# Designing a minibinder against a CRP-like cAMP-binding protein

The surface to be covered, on a CRP-like cAMP-binding protein from Desulfobaculum, combines an exposed strand edge with a neighboring helix rich in hydrophobic and basic side chains. An 86-residue minibinder pairs a strand with that edge and lays its first helix across the site, while a loop and a second helix touch the margins.

Target sequence: MITLNDLKSVPMLQGLGDEALKKMLPLAHIETYAEDQIIYETNSHAENFYIVRSGKALLEGDLNEDVTVSLAALKPGYLFGWYALLPNSNHTMRARATESSEIIVIPGDGLRMLMDEDHDFGYRLMNRLYMLLKIRLDHRSEQFMKILARHPDLTSGTED

Starting binder sequence: DDAYIDDLAFQILLVVFNILLDVTDDDDDVDVYIRMRNKEGRIKFVRLRFPALLDPPNMSDDEVDAQYDEASREIKAALRKLEADQ

In silico complex, binder last:
């Protein structure tokens, strides 16, 4: 049901090579989600990697009981829930399908076992994760500074 | 109240920032939805576009700053629209 091409289209998995992706395939299964169905909640245990095969999902965070902000950013080929690579990790945001969707689900425990059994695979995956984390850290620092510059106290009340 | 809207828009930008960190792909603008639930349980949505890249190719720092200013203005306008809707 799931093919090697399904995994090859995922940017985070690019560079692992066909042999590594073939080892991941047996770990994967498809789950279907209806429109508005919750995939995982904020702060829930991060059990699985998720890849959108078809449909669309979003990530969202609550400001308070009454206000939720959502980004409709998860299109076919997008991976989310990647904290599941580490044991005892939690999801930081809520994930929800915005339409009928097929999601490829890969258990984090299975990936960790594969990494323990095949250290070349483990090194390649962790190297990709490290590169992604480094890029995101750099972006977070710059984006945070730009958002801080838009703080109301910095943009008003000091005109003289 | 403009002070309330300004503060809420800033908090929304922080949430957008945090969510973008969880996304592995960055090839398009993203839709930002503001879901507001009133005390009666009704949900209202406002959709707007937000640039996903901090440092897009072929843009100056001034142009990037203008994108953030525009996003802030769009979020504030969306919040005012939500307050005007009953």
């Amino acid at each position: 049901m799931i093919t090697l091409n399904d995994l090859k289209s995922v940017p985070m998995l690019q560079g692992l090579g066909d042999e590594a992706l073939k080892k991941m395939l047996p770990l994967a299964h498809i789950e279907t989600y209806a429109e508005d169905q919750i995939i995982y909640e904020t702060n829930s245990h991060a059990e699985n990697f998720y890849i959108v095969r078809s449909g669309k999902a979003l990530l969202e965070g609550d400001l308070n009981e009454d206000v939720t902000v959502s980004l409709a950013a998860l299109k076919p080929g997008y991976l989310f829930g990647w904290y599941a690579l580490l044991p005892n990790s939690n999801h930081t945001m809520r994930a929800r399908a915005t339409e009928s969707s097929e999601i490829i689900v890969i258990p984090g425990d299975g990936l960790r076992m594969l990494m323990d059994e095949d250290h070349d695979f483990g090194y390649r995956l962790m190297n990709r994760l490290y590169m992604l984390l480094k890029i995101r850290l750099d972006h977070r620092s710059e984006q945070f500074m730009k958002i801080l510059a838009r703080h109301p106290d910095l943009t008003s009340g000091t005109e003289d | 109240d403009d002070a309330y809207i300004d503060d809420l828009a800033f908090q929304i930008l922080l949430v957008v920032f945090n969510i973008l960190l969880d996304v592995t792909d960055d090839d398009d603008d993203v839709d930002v939805y503001i879901r507001m639930r009133n005390k009666e349980g009704r949900i209202k949505f406002v959709r707007l576009r937000f640039p996903a890249l901090l440092d897009p190719p072929n843009m100056s720092d001034d142009e990037v700053d203008a994108q953030y200013d525009e996003a802030s203005r769009e979020i504030k306008a969306a919040l005012r629209k939500l307050e005007a809707d009953q």

Every structure and outcome here is a model's prediction, and none comes from an experiment. Mutations are always in the binder, and target residues are identified as such.

## Design 1: L14→K + D69→S

If L14→K + D69→S is engineered into this binder, the target is predicted to find it a looser partner. In the first helix, L14 rests against target F144 and I147, whereas lysine only grazes F144. In the second helix, serine gives up the salt bridge from D69 to target R150. Either loss could be responsible, and we keep the starting design.

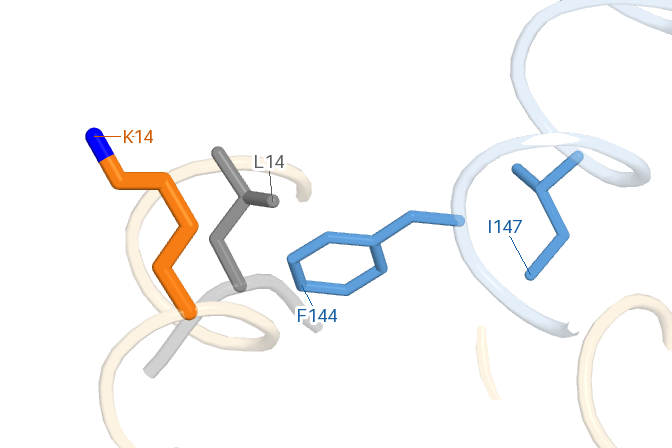
L14→K near target F144 and I147, with the old side chain in gray, the new one in orange and target residues in blue. The close-ups each come from a single predicted structure, whose polar contacts are dashed; the text counts only contacts that most of the models share.

## Design 2: D6→E + F17→Y

With D6→E + F17→Y, predicted binding holds about steady. Both sit in the first helix. Glutamate loses the contact D6 has with target P152. F17 lies against target R140, Q143 and I147, while the more polar tyrosine just brushes Q143. The contacts do not explain why these losses cost so little, and neither mutation is kept.

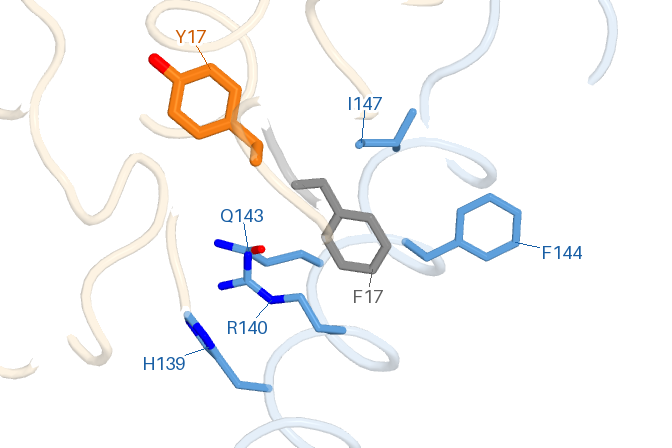
F17→Y beside target H139, R140, Q143, F144 and I147.

## Design 3: D6→Y

The D6→Y variant's modelled binding underperforms the best design so far. Tyrosine trades target P152 for D153 and L154, hydrogen bonding to D153. The binder also shifts, and its F10 loses target I147 and H151. Accommodating a bulky ring near the start of the helix may disturb packing farther along. D6 stays.

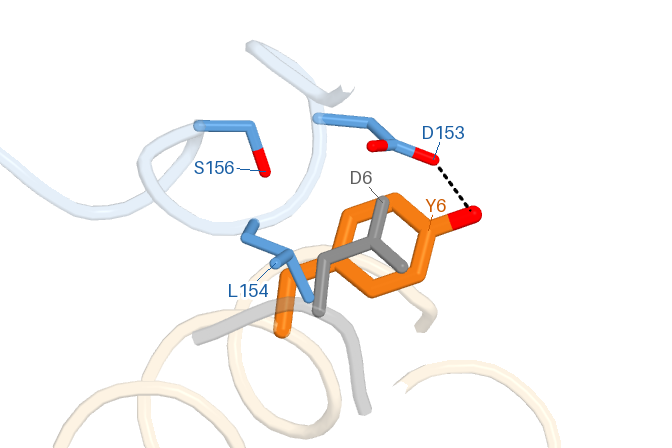
D6→Y near target D153, L154 and S156, with the old binder overlaid on the new pose.

## Design 4: D25→E + D26→P

Given D25→E + D26→P in the loop after the first helix, the binder is expected to be a tighter partner. E25 keeps the contact with target Y78 and also reaches P11. P26 only skims target Y78 and R136. Glutamate's extra length may help, or proline may steady the loop, but their effects cannot be separated here. Both are carried forward.

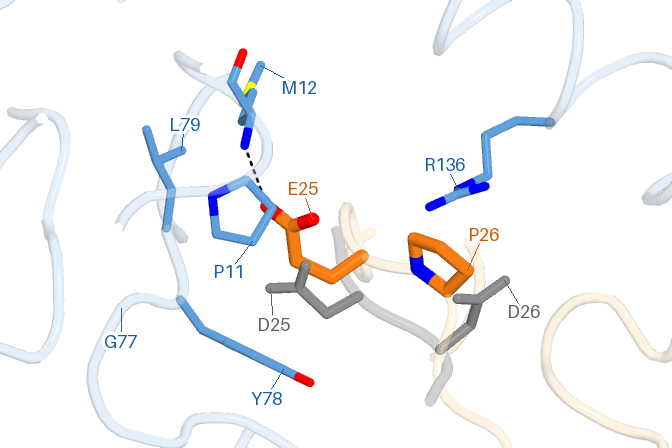
D25→E + D26→P among target P11, M12, G77, Y78, L79 and R136.

## Design 5: F10→H + D69→Q

With F10→H + D69→Q, computed binding weakens sharply. In the first helix, F10 nestles among target I147, L148, R150, H151 and P152, but the more polar histidine contacts L154 instead. Q69 replaces the salt bridge to target R150 with a hydrogen bond to H151. Hydrophobic packing and a charge pair disappear together, so neither can take the blame alone. We drop both mutations.

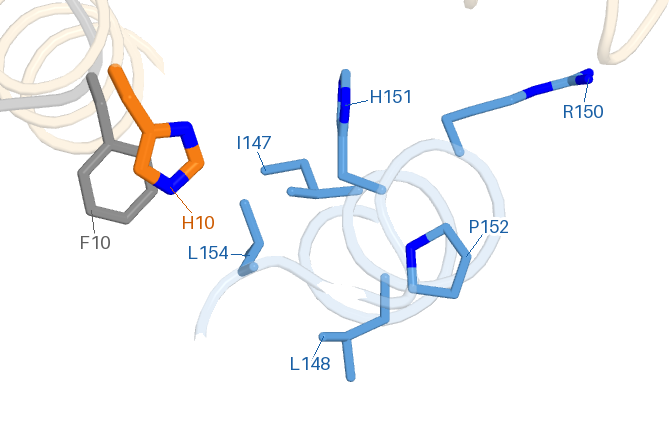
F10→H with target I147, L148, R150, H151, P152 and L154.

## Design 6: L20→I + D22→N

The L20→I + D22→N variant falls short of the best design so far in predicted binding. Near the end of the first helix, L20 touches target R140 and hydrogen bonds to it through the backbone, while isoleucine lies against target L71. N22 touches target M93 but lacks the hydrogen bonds D22 makes to target Y83 and T92. The neutral amide may be a poorer partner for those hydroxyl-bearing residues, or β-branched isoleucine may suit the helix less. Neither is retained.

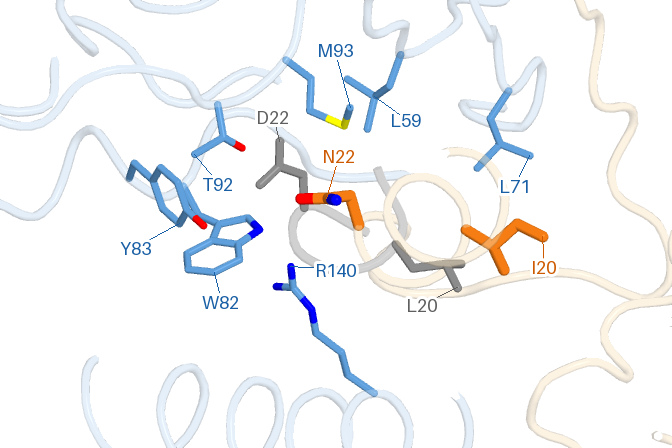
L20→I + D22→N near target L71, Y83, T92, M93 and R140.

## Design 7: F17→L

If F17→L is introduced, the target is predicted to gain a tighter partner. Leucine meets the same target residues as phenylalanine: R140, Q143, F144 and I147. Nearby, binder L14 regains contact with target F144, and binder T24 settles against target L79. A smaller hydrophobic side chain plausibly lets the helices fit together more comfortably. L17 is carried forward.

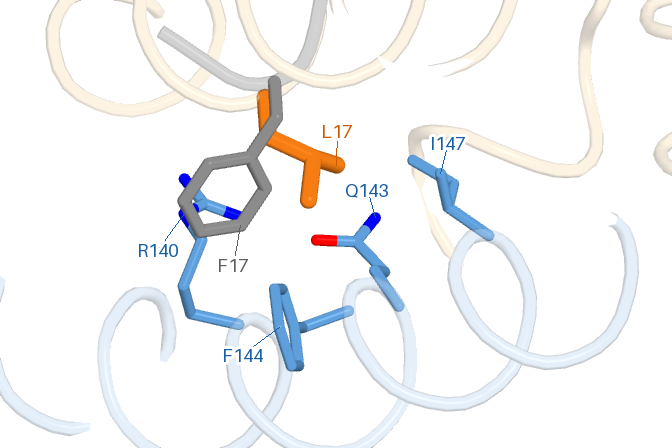
F17→L against target R140, Q143, F144 and I147.

## Design 8: L54→Q

With L54→Q, modelled binding weakens. Neither side chain has a lasting target contact from this loop position, so direct contacts do not explain the result. The neighboring binder residue D55 does lose its hydrogen bond and packing with target H139, which suggests that leucine helps position the loop. L54 stays.

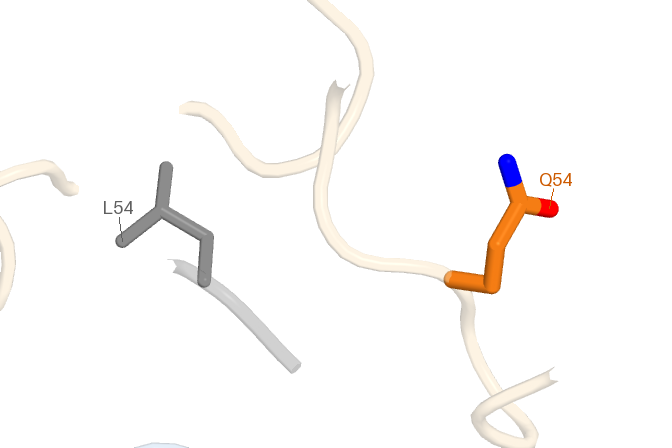
L54→Q, with the old binder overlaid on the new pose and no target residue close enough to draw.

## Design 9: L14→D

The L14→D variant's computed binding falls far below that of the best design so far. Leucine sits against target F144, which aspartate hardly reaches. A short, charged side chain is probably costly beside this aromatic surface, and aspartate also favors helices less. Lysine loses much the same packing in design 1, but here the position is tested alone. We keep L14.

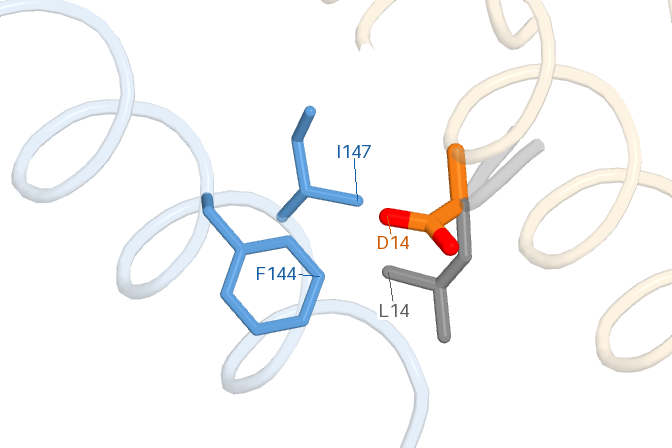
L14→D beside target F144 and I147.

## Design 10: L21→S

If L21→S is built into the first helix, the binder is expected to become a looser partner. Leucine lightly touches target W82, Y83, R136 and R140. S21 makes a backbone hydrogen bond to target R136, while binder L17 loses its packing against target R140. Even loosely fitted bulk seems worth more here than the added bond, and L21 remains.

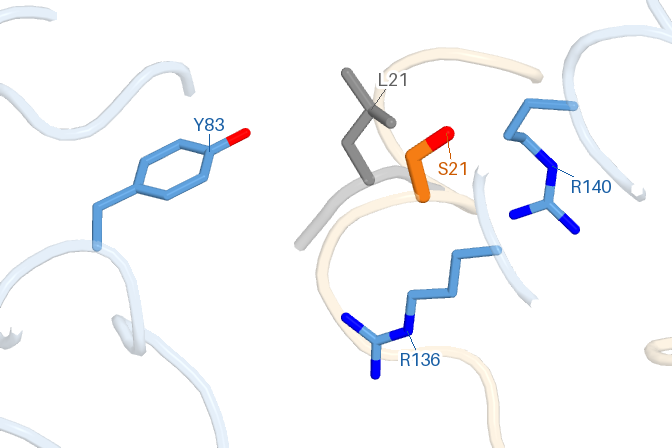
L21→S near target Y83, R136 and R140.

## Design 11: Y33→S

With Y33→S, predicted binding is essentially unchanged. This strand residue pairs with target S70 backbone to backbone, a bond that serine preserves. The ring's contact with target A72 goes, and binder V23 picks up target A73. In this background the ring appears dispensable, but the mutation is not adopted.

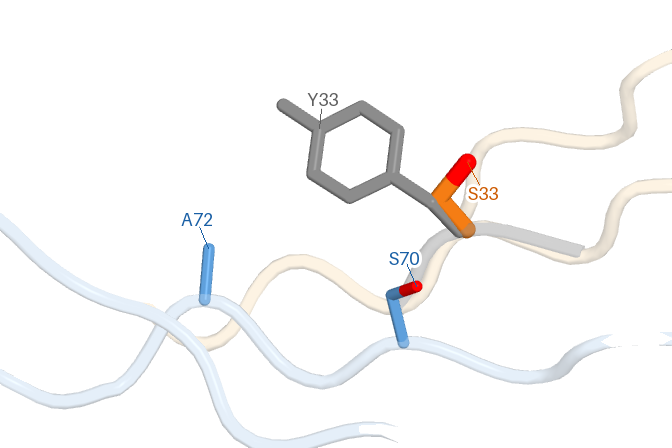
Y33→S beside target S70 and A72.

## Design 12: D22→E

The D22→E variant's predicted binding outperforms the best design so far. Glutamate keeps the hydrogen bond to target T92 and the packing against Y83, gives up the hydrogen bond to Y83, and adds contact with M93. Elsewhere, binder R35 gains a hydrogen bond to target T68, and binder L54 meets target H139. Unlike the asparagine of design 6, glutamate retains the charge, and its longer reach may fit this spot better. E22 is carried forward.

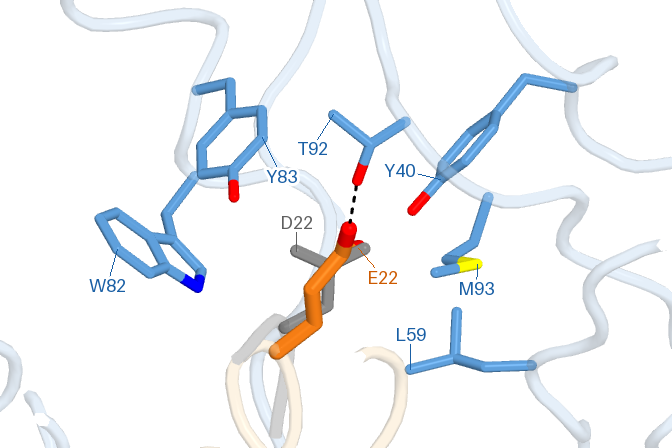
D22→E among target Y40, L59, W82, Y83, T92 and M93.

## Design 13: D61→S

If D61→S is placed in the second helix, the target is predicted to find the binder a much looser partner. D61 has no persistent target contact, whereas serine hydrogen bonds to target K146. However, binder D6 loses target P152, and binder F10 loses target F144. The local contacts do not explain so large a drop, though aspartate might stabilize its helix or complement the target's nearby positive charge. D61 stays.

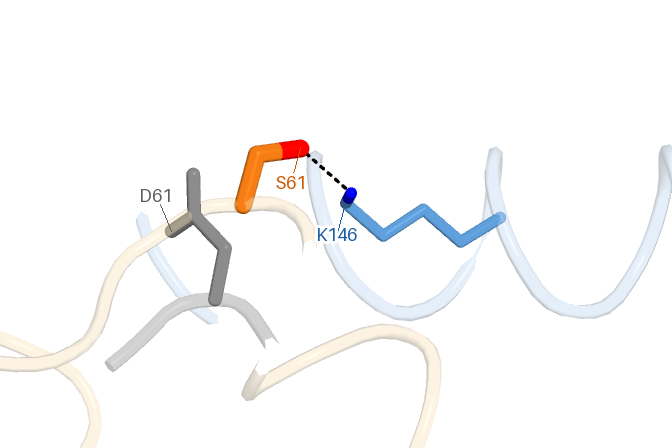
D61→S near target K146, with the old binder overlaid on the new pose.

## Design 14: Y33→S

With Y33→S, now in a binder carrying E22, computed binding weakens greatly. The backbone bond to target S70 survives, but distant contacts vanish: binder F10 with target F144, binder E25 with target M12, and binder S72 with target R150. Nothing at position 33 itself explains the contrast with design 11. Tolerance of a mutation apparently need not transfer between backgrounds. We keep Y33.

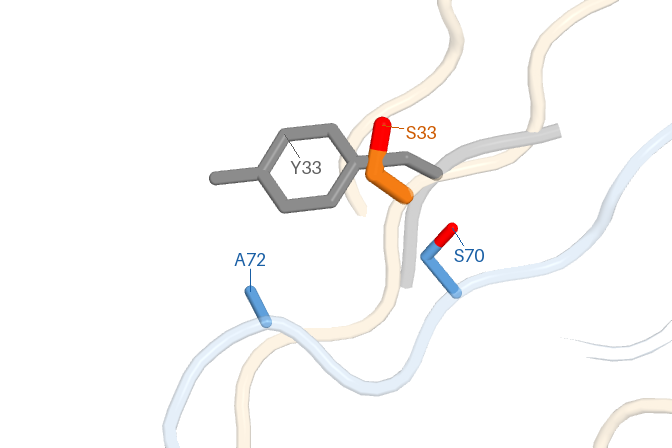
Y33→S with target S70 and A72.

## Design 15: L21→S

The L21→S variant, also made with E22 present, trails the best design so far in modelled binding. Leucine now rests against target R136 and R140, whose long side chains offer nonpolar surface despite their charged tips. Serine again substitutes a backbone hydrogen bond to target R136. The agreement with design 10 supports a preference for hydrophobic bulk here, and L21 is retained.

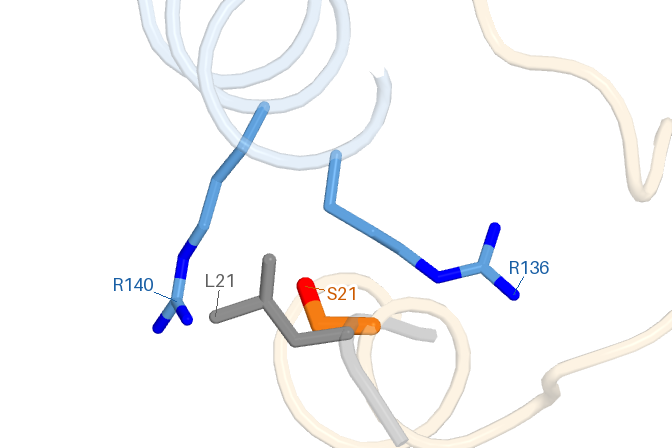
L21→S beside target R136 and R140.

## The resulting binder: F17→L + D22→E + D25→E + D26→P

Design 12 is the best overall. It is predicted to bind far better than the starting design, and its interface is modelled with confidence.

Final binder sequence: DDAYIDDLAFQILLVVLNILLEVTEPDDDVDVYIRMRNKEGRIKFVRLRFPALLDPPNMSDDEVDAQYDEASREIKAALRKLEADQ

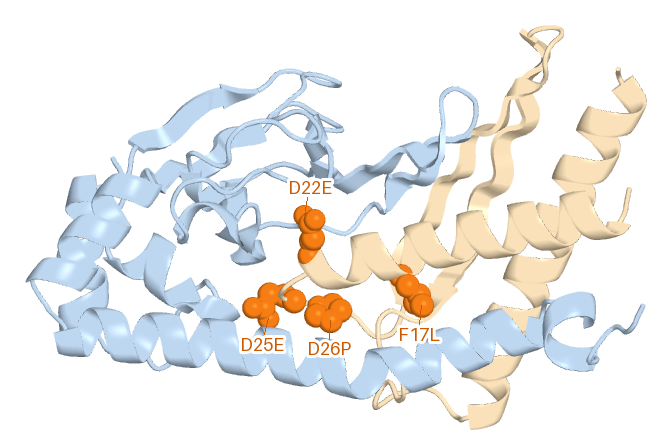
The whole final complex, with the target in pale blue, the binder in pale orange and side chains that differ from the start as orange spheres.

## What this target wants from a binder

The predictions favor a hydrophobic first helix. Binder F10, L14, L17 and L21 follow the target helix from R136 to L148, with leucine preferred over phenylalanine at 17. Binder V15, V16 and I19 cover the target strands around V69 and L71, while the backbones of binder residues 31, 33, 35 and 37 pair with target A72, S70, T68 and D66.

Around this core, the favored design is acidic. Binder E22 reaches target T92 and M93, and binder E25, introduced together with P26, reaches target P11 and Y78. Binder D27, D65 and D69 pair with target K75, K146 and R150, although none of these salt bridges is tested alone.

The predictions argue against charge at binder position 14, serine at 21 and tyrosine at 6, and against the pairs F10→H + D69→Q and L20→I + D22→N. They also favor keeping binder Y33, L54 and D61, whose replacement can be costly even when their side chains show little contact with the target.